Researcher: How does a helical minibinder grip a surface where greasy side chains lie among hydrogen-bonding groups that are costly to bury unpaired? That is the problem posed by the strands and loops of a NifU N-terminal domain-containing protein from Chloroflexota.

The target sequence is MQQTPNPNAMKFTLPGRIFPKPLSFASGDAAAAHPLAAAIFALGGVYNVFMVQDFVTVNKLPDVDWDALTAPVQACIEEYLSAIR

The starting binder is SLEFIEELLKFAINFAEDLFDEFMENGKKDAEKYKRKLDKMEEFVKETVKKYAGEDENSKEFQFMLNSRLTQFDEIKDLIEELAKQ

Modelled complex:
């Protein structure tokens, strides 16, 4: 997990290059097509999700605290990685 | 309007994703060409939002939307640089 220059964006590093092509999700409806994106949006307070190669970047809404999101997002990622093994 | 900014940013992100795919399909060659194209699009988007936001009551929302997409631009540029070294 890495801070970005944008305080509303957090980068979550993956153990490998899971996503060969960029995947960008700007809404919960768009995210329904991808299990990891859907799970992250379901947490609430998420503006968009971007995933490519070895990372996932989550953008939160401005009024949401990262203290409410980082651990749940990491859990979503861990569950997804377990499911595709 | 918010619709105009949303469409501009959607176009810009699709452009960046297409450039990344092209870079990967070309065997990770010419990274500086792709980074320059991304820089030019990023500059265009910043200037357009700045002009539009300065005359609109939603200017803070436009900056939030812009900053979210600029993060993706920066990540794609950094990724191109890293992959070119491999």

Modeller: The binder meets that site mainly with helix 3, helped by helix 1. Every structure here is computed, and each verdict on binding comes from a prediction of the interface rather than a measurement.

Researcher: The first round tries F64L, in helix 3. How does it fare?

Modeller: It scores level with the start, which remains the working design. Leucine keeps the ring's contacts with the target's Tyr47 and Pro62 but loses Asn8, and the binder's Ser68 loses its hydrogen bonds. A smaller hydrophobe seems sufficient here.

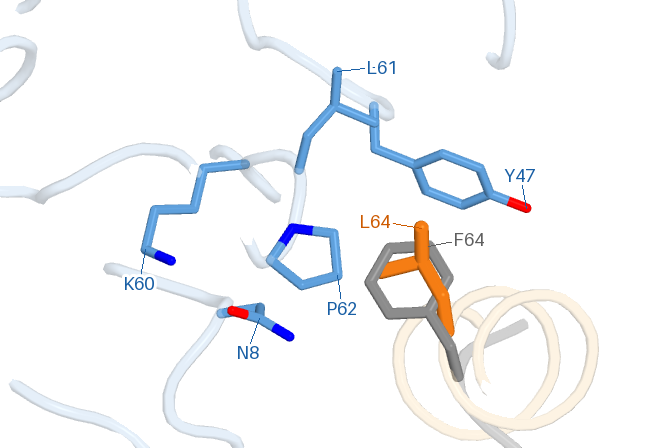
F64L near the target's Asn8, Tyr47 and Pro62, with the old side chain gray, the new one orange and target residues blue. Throughout, dashed lines are the polar contacts of just the one model drawn; some don't hold up in repeat predictions, and the text doesn't count them.

Researcher: What about L79E, further along that helix?

Modeller: That is predicted to weaken binding, so Leu79 stays. Leucine rests against the target's Val52, Gln53 and Phe55. Glutamate loses Val52 and brings a negative charge near the target's Asp54, and both probably cost something.

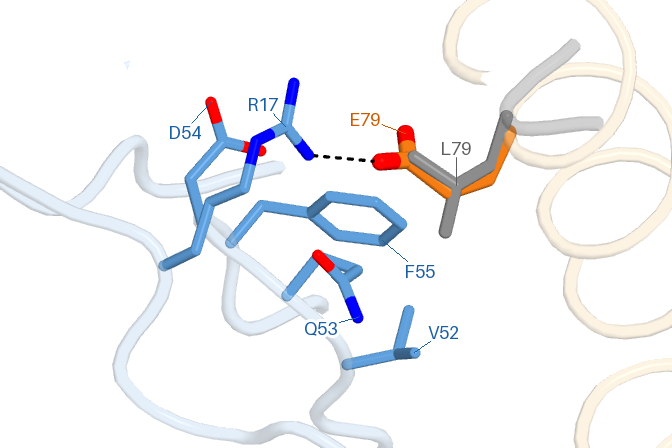
L79E with the target's Val52, Gln53, Asp54 and Phe55.

Researcher: And E75V, also in helix 3?

Modeller: It scores far below the working design and is dropped. Glu75 lies against the target's Phe55 and Thr57 and hydrogen-bonds to the threonine. Valine touches Phe50 and Phe55 but cannot make that bond, and the binder's Ser68 loses its bonds too. The extra greasy contact apparently cannot replace the polar ones.

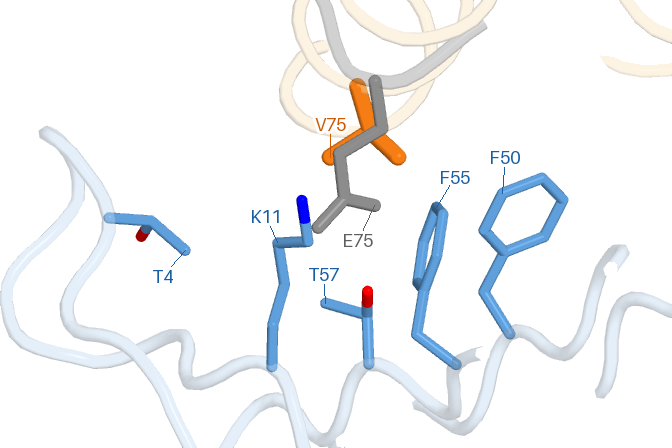
E75V with the target's Phe50, Phe55 and Thr57.

Researcher: What happens with S68D in helix 3 plus Q86M at the binder's C-terminus?

Modeller: The pair underperforms in silico and is set aside. Aspartate keeps serine's contact with the target's Tyr47 and its hydrogen bond to Asn59, but not the bond to Asn48. Methionine merely leans on the target's Arg17, where glutamine made a hydrogen bond. Either loss could be responsible.

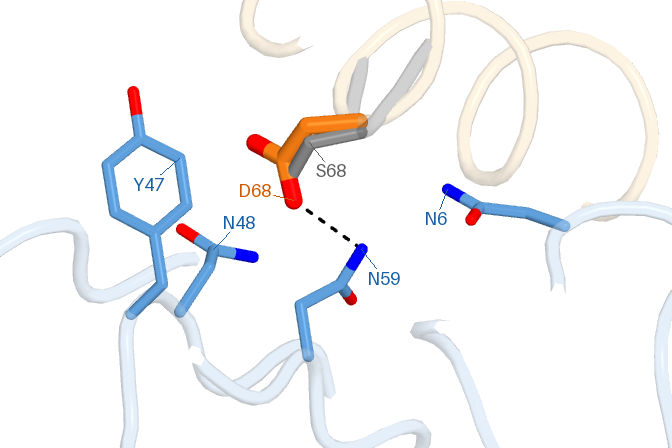
S68D with the target's Tyr47, Asn48 and Asn59.

Researcher: How does Q72N do, in the middle of helix 3?

Modeller: It is predicted to strengthen binding and joins the working design. Asparagine, shorter by a methylene, stays against the target's Phe50 but gives up glutamine's hydrogen bond to Ser24. The contacts do not explain the gain.

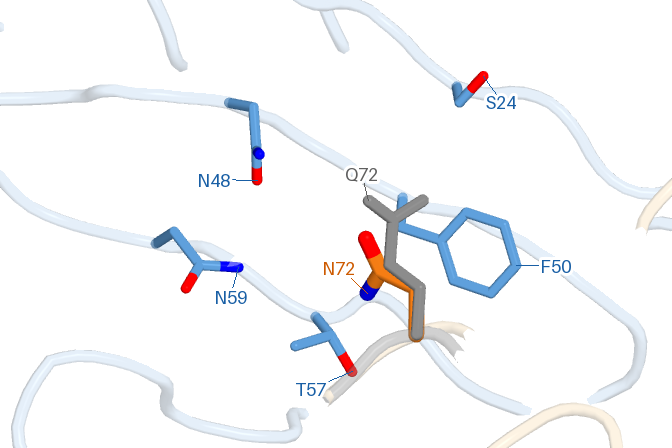
Q72N with the target's Ser24, Asn48 and Phe50.

Researcher: On that background, what do E75R and I76D do together?

Modeller: They are computed to be highly unfavorable, and neither is kept. The binder no longer has a reliably predicted placement, so new contacts cannot be described. The changes remove Glu75's bond to the target's Thr57 and put a charge where Ile76 covered the target's Phe50. Either might disrupt this stretch of helix 3.

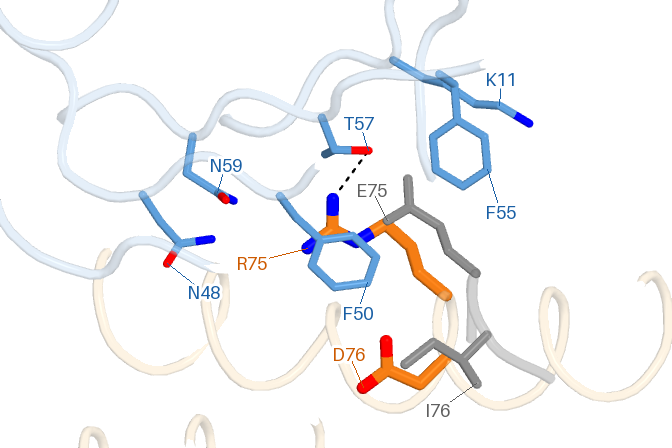
E75R and I76D with the target's Phe50, Phe55 and Thr57.

Researcher: And R69K with E75M, in the same helix?

Modeller: This pair scores far below the working design and is discarded. Position 69 only grazes the target as either residue. Methionine keeps glutamate's contacts with the target's Phe55 and Thr57 and adds Thr4, but loses the hydrogen bond. That echoes valine, though R69K may contribute.

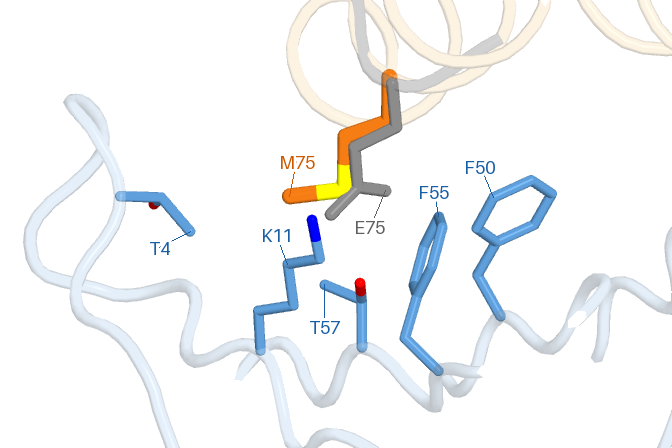
E75M with the target's Thr4, Phe55 and Thr57.

Researcher: What comes of I13A in helix 1 with S68H in helix 3?

Modeller: Binding is predicted to weaken, so both are left out. Ile13 brushes the target's Ser24 and Phe50, while alanine makes no lasting contact. Histidine keeps the bond to the target's Asn59 and adds contact with Asn48. Lost hydrophobic bulk at 13 or crowding at 68 is plausible, but this round cannot separate them.

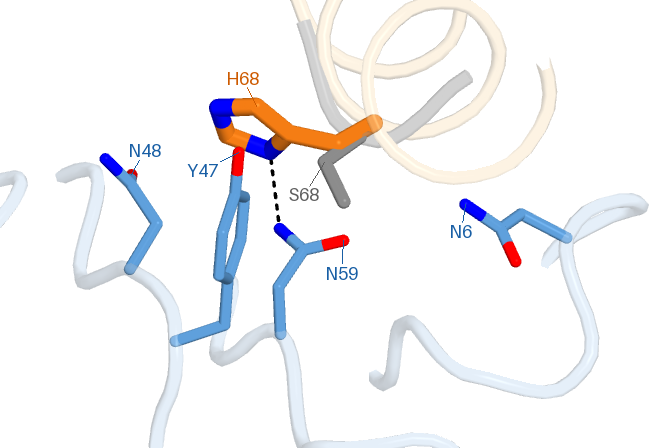
S68H with the target's Tyr47, Asn48 and Asn59.

Researcher: How about E17Y in helix 1 with E75L?

Modeller: It underperforms badly in silico, and the working design stands. The binder's Glu17 touches the target's Pro22, and tyrosine extends that to Phe50 and Ser24, hydrogen-bonding to the serine. Leucine at 75 gains Phe50 but loses the Thr57 bond. Given valine's result I suspect the leucine, although tyrosine is not tested alone.

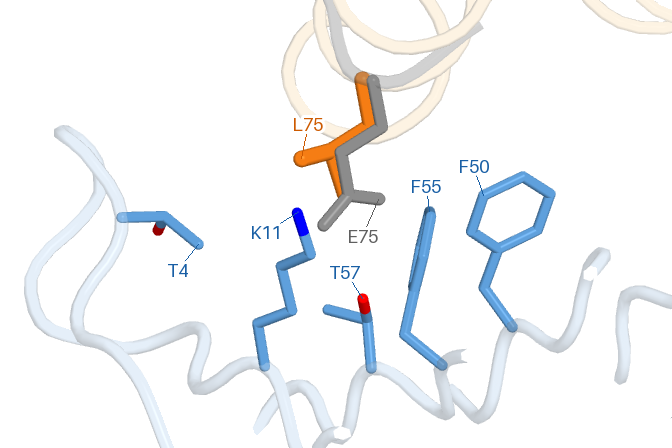
E75L with the target's Phe50, Phe55 and Thr57.

Researcher: What does E75Q do?

Modeller: Predicted binding is essentially unchanged, and Glu75 stays. Glutamine preserves the contacts with the target's Phe55 and Thr57, including the hydrogen bond. This suggests that the position needs a well-placed polar group more than a negative charge.

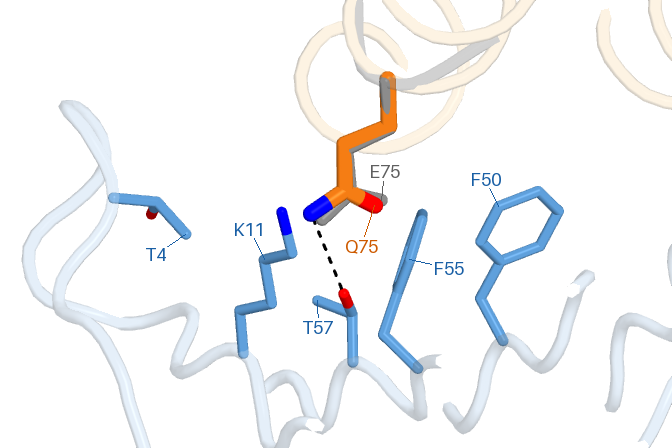
E75Q with the target's Phe55 and Thr57.

Researcher: And I13H, back in helix 1?

Modeller: It scores about even and is not adopted. Histidine sits more firmly than isoleucine against the target's Ser24 and Phe50 and hydrogen-bonds to Ser24. The cost of taking a polar ring out of water may cancel that benefit.

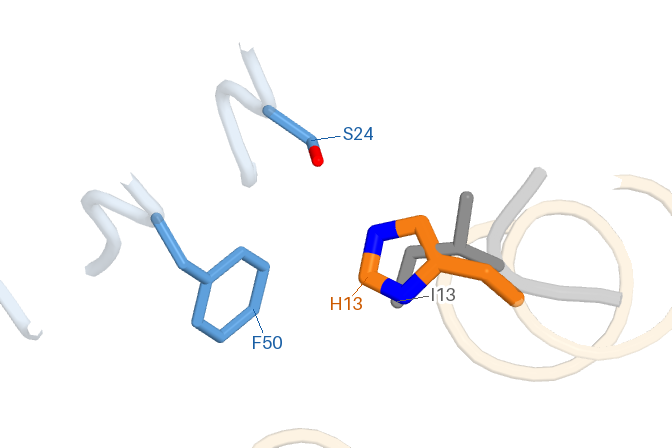
I13H with the target's Ser24 and Phe50.

Researcher: What about E17D and F20N, both in helix 1?

Modeller: Together they are predicted to weaken binding sharply, so neither goes forward. Aspartate keeps the target's Pro22 and gains a salt bridge to its Lys21. But Phe20 spanned the target's Pro22, Val52 and Gln53, whereas asparagine only skims Gln53, and the binder's Leu79 loses Val52 and Phe55. An exposed salt bridge probably cannot repay so much lost hydrophobic contact.

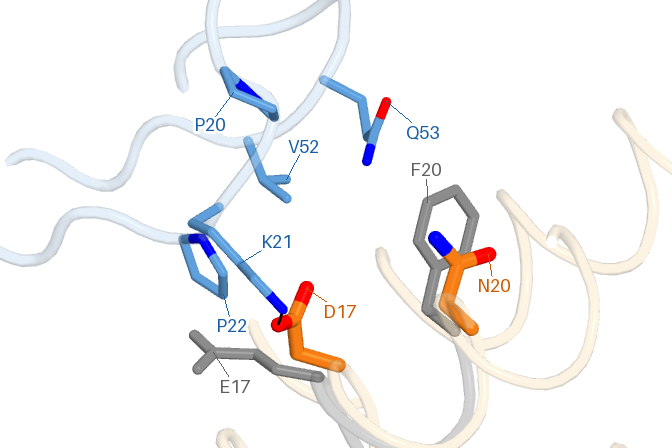
E17D and F20N with the target's Lys21, Pro22, Val52 and Gln53, the old binder overlaid on the new pose.

Researcher: How do L79F and L83D fare, late in helix 3?

Modeller: They score far below the working design and are dropped. Phenylalanine leaves the target's Val52 and Phe55, touching Arg17 and Gln53. Aspartate replaces a lightly engaged leucine and forms a salt bridge with that arginine, which loses its bond to the binder's Gln86. The ring may fit poorly, but the blame could be shared.

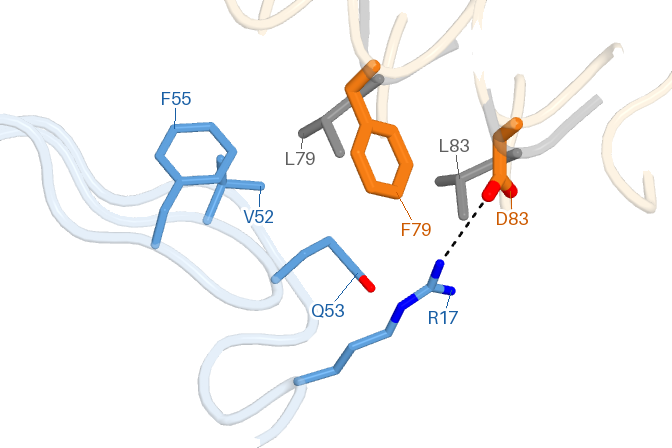
L79F and L83D with the target's Arg17, Val52, Gln53 and Phe55.

Researcher: And I13M with E17M, in helix 1?

Modeller: This pair outperforms in silico, and both enter the working design. Met13 settles against the target's Ser24 and Phe50, which isoleucine only brushed. Met17 keeps Pro22 and reaches those same residues. Flexible nonpolar chains plausibly mould around the target's ring, though neither change can be credited alone.

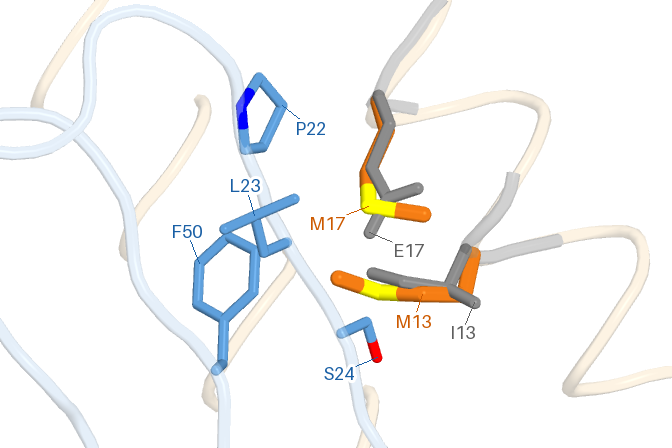
I13M and E17M with the target's Pro22, Ser24 and Phe50.

Researcher: With those methionines present, how does E75Q do?

Modeller: Again it scores about the same, and Glu75 is retained. The amide reproduces the contact with the target's Phe55 and the bond to Thr57, so the charge looks dispensable on both backgrounds.

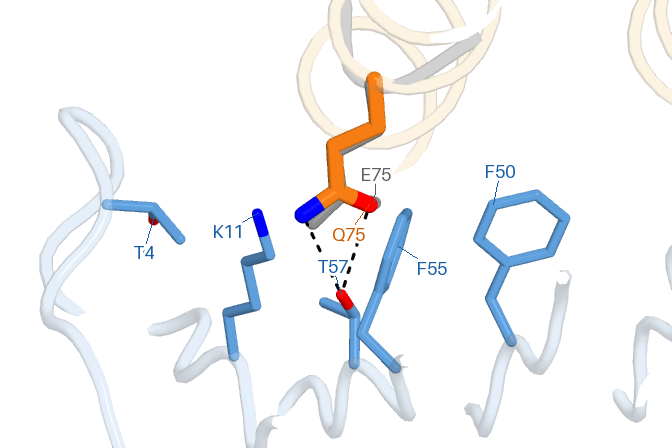
E75Q in the methionine-bearing binder, with the target's Phe55 and Thr57.

Researcher: What about F20Y?

Modeller: It is computed to be neutral, so Phe20 stays. Tyrosine holds the target's Pro22 and Val52, and the contact with Gln53 becomes a hydrogen bond. The shared ring seems to be what counts.

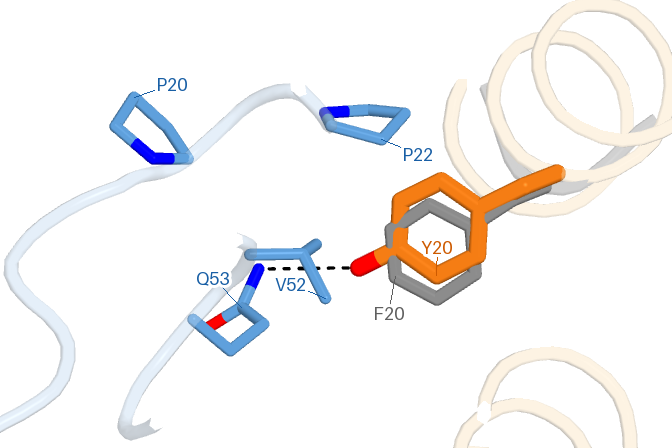
F20Y with the target's Pro22, Val52 and Gln53.

Researcher: And D21N, its neighbour in helix 1?

Modeller: Predicted binding hardly moves, and the change is not kept. The binder's Asp21 rests against the target's Lys21, while asparagine only grazes that lysine and Pro22. This charge apparently contributes little.

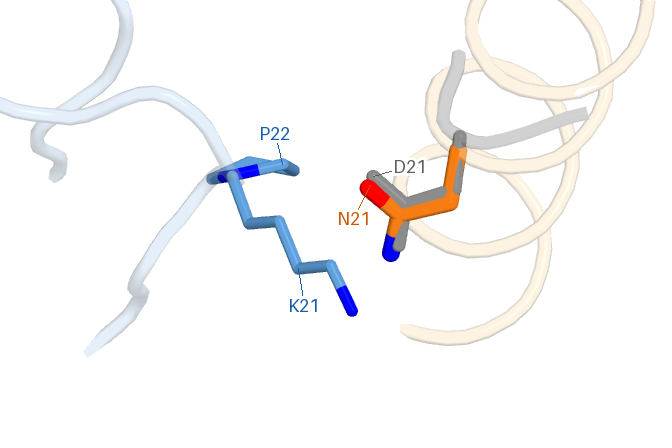
D21N with the target's Lys21 and Pro22.

Researcher: How does L79D with L83F turn out?

Modeller: It is computed to be unfavorable and is set aside. Aspartate all but loses leucine's hold on the target's Val52, Gln53 and Phe55. Phenylalanine at 83 keeps Gln53 and adds Arg17. As with glutamate, an acid at 79 is the likely problem, though it is not isolated here.

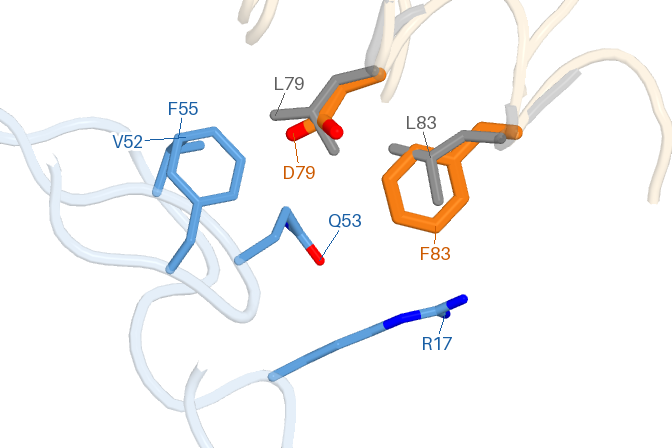
L79D and L83F with the target's Arg17, Val52, Gln53 and Phe55.

Researcher: Which design comes out best overall?

Modeller: The one carrying Q72N, I13M and E17M, which scores above the start and has a confidently predicted interface.

Its sequence is SLEFIEELLKFAMNFAMDLFDEFMENGKKDAEKYKRKLDKMEEFVKETVKKYAGEDENSKEFQFMLNSRLTNFDEIKDLIEELAKQ

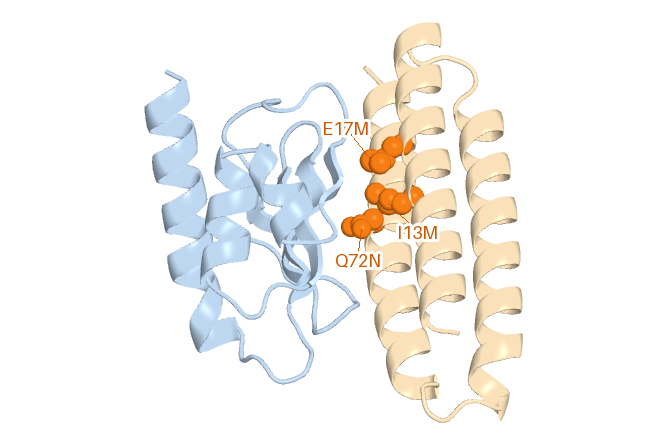
The final complex, with the target pale blue, the binder pale orange and side chains that differ from the start as orange spheres.

Researcher: So what does this target want from a binder?

Modeller: The predictions favor nonpolar cover over the target's Pro22, Phe50, Val52 and Phe55. In the binder, that means methionines at 13 and 17 as a pair, an aromatic ring at 20, Ile76 and Leu79. They also favor glutamate or glutamine at 75, hydrogen-bonded to the target's Thr57, and asparagine over glutamine at 72. Ser68 is worth retaining, on evidence from paired changes only, while 64 accepts leucine or phenylalanine.

They argue against hydrophobes at 75, acids at 79 and trading hydrophobic contact for salt bridges at the rim. An added contact or hydrogen bond does not by itself mean stronger predicted binding.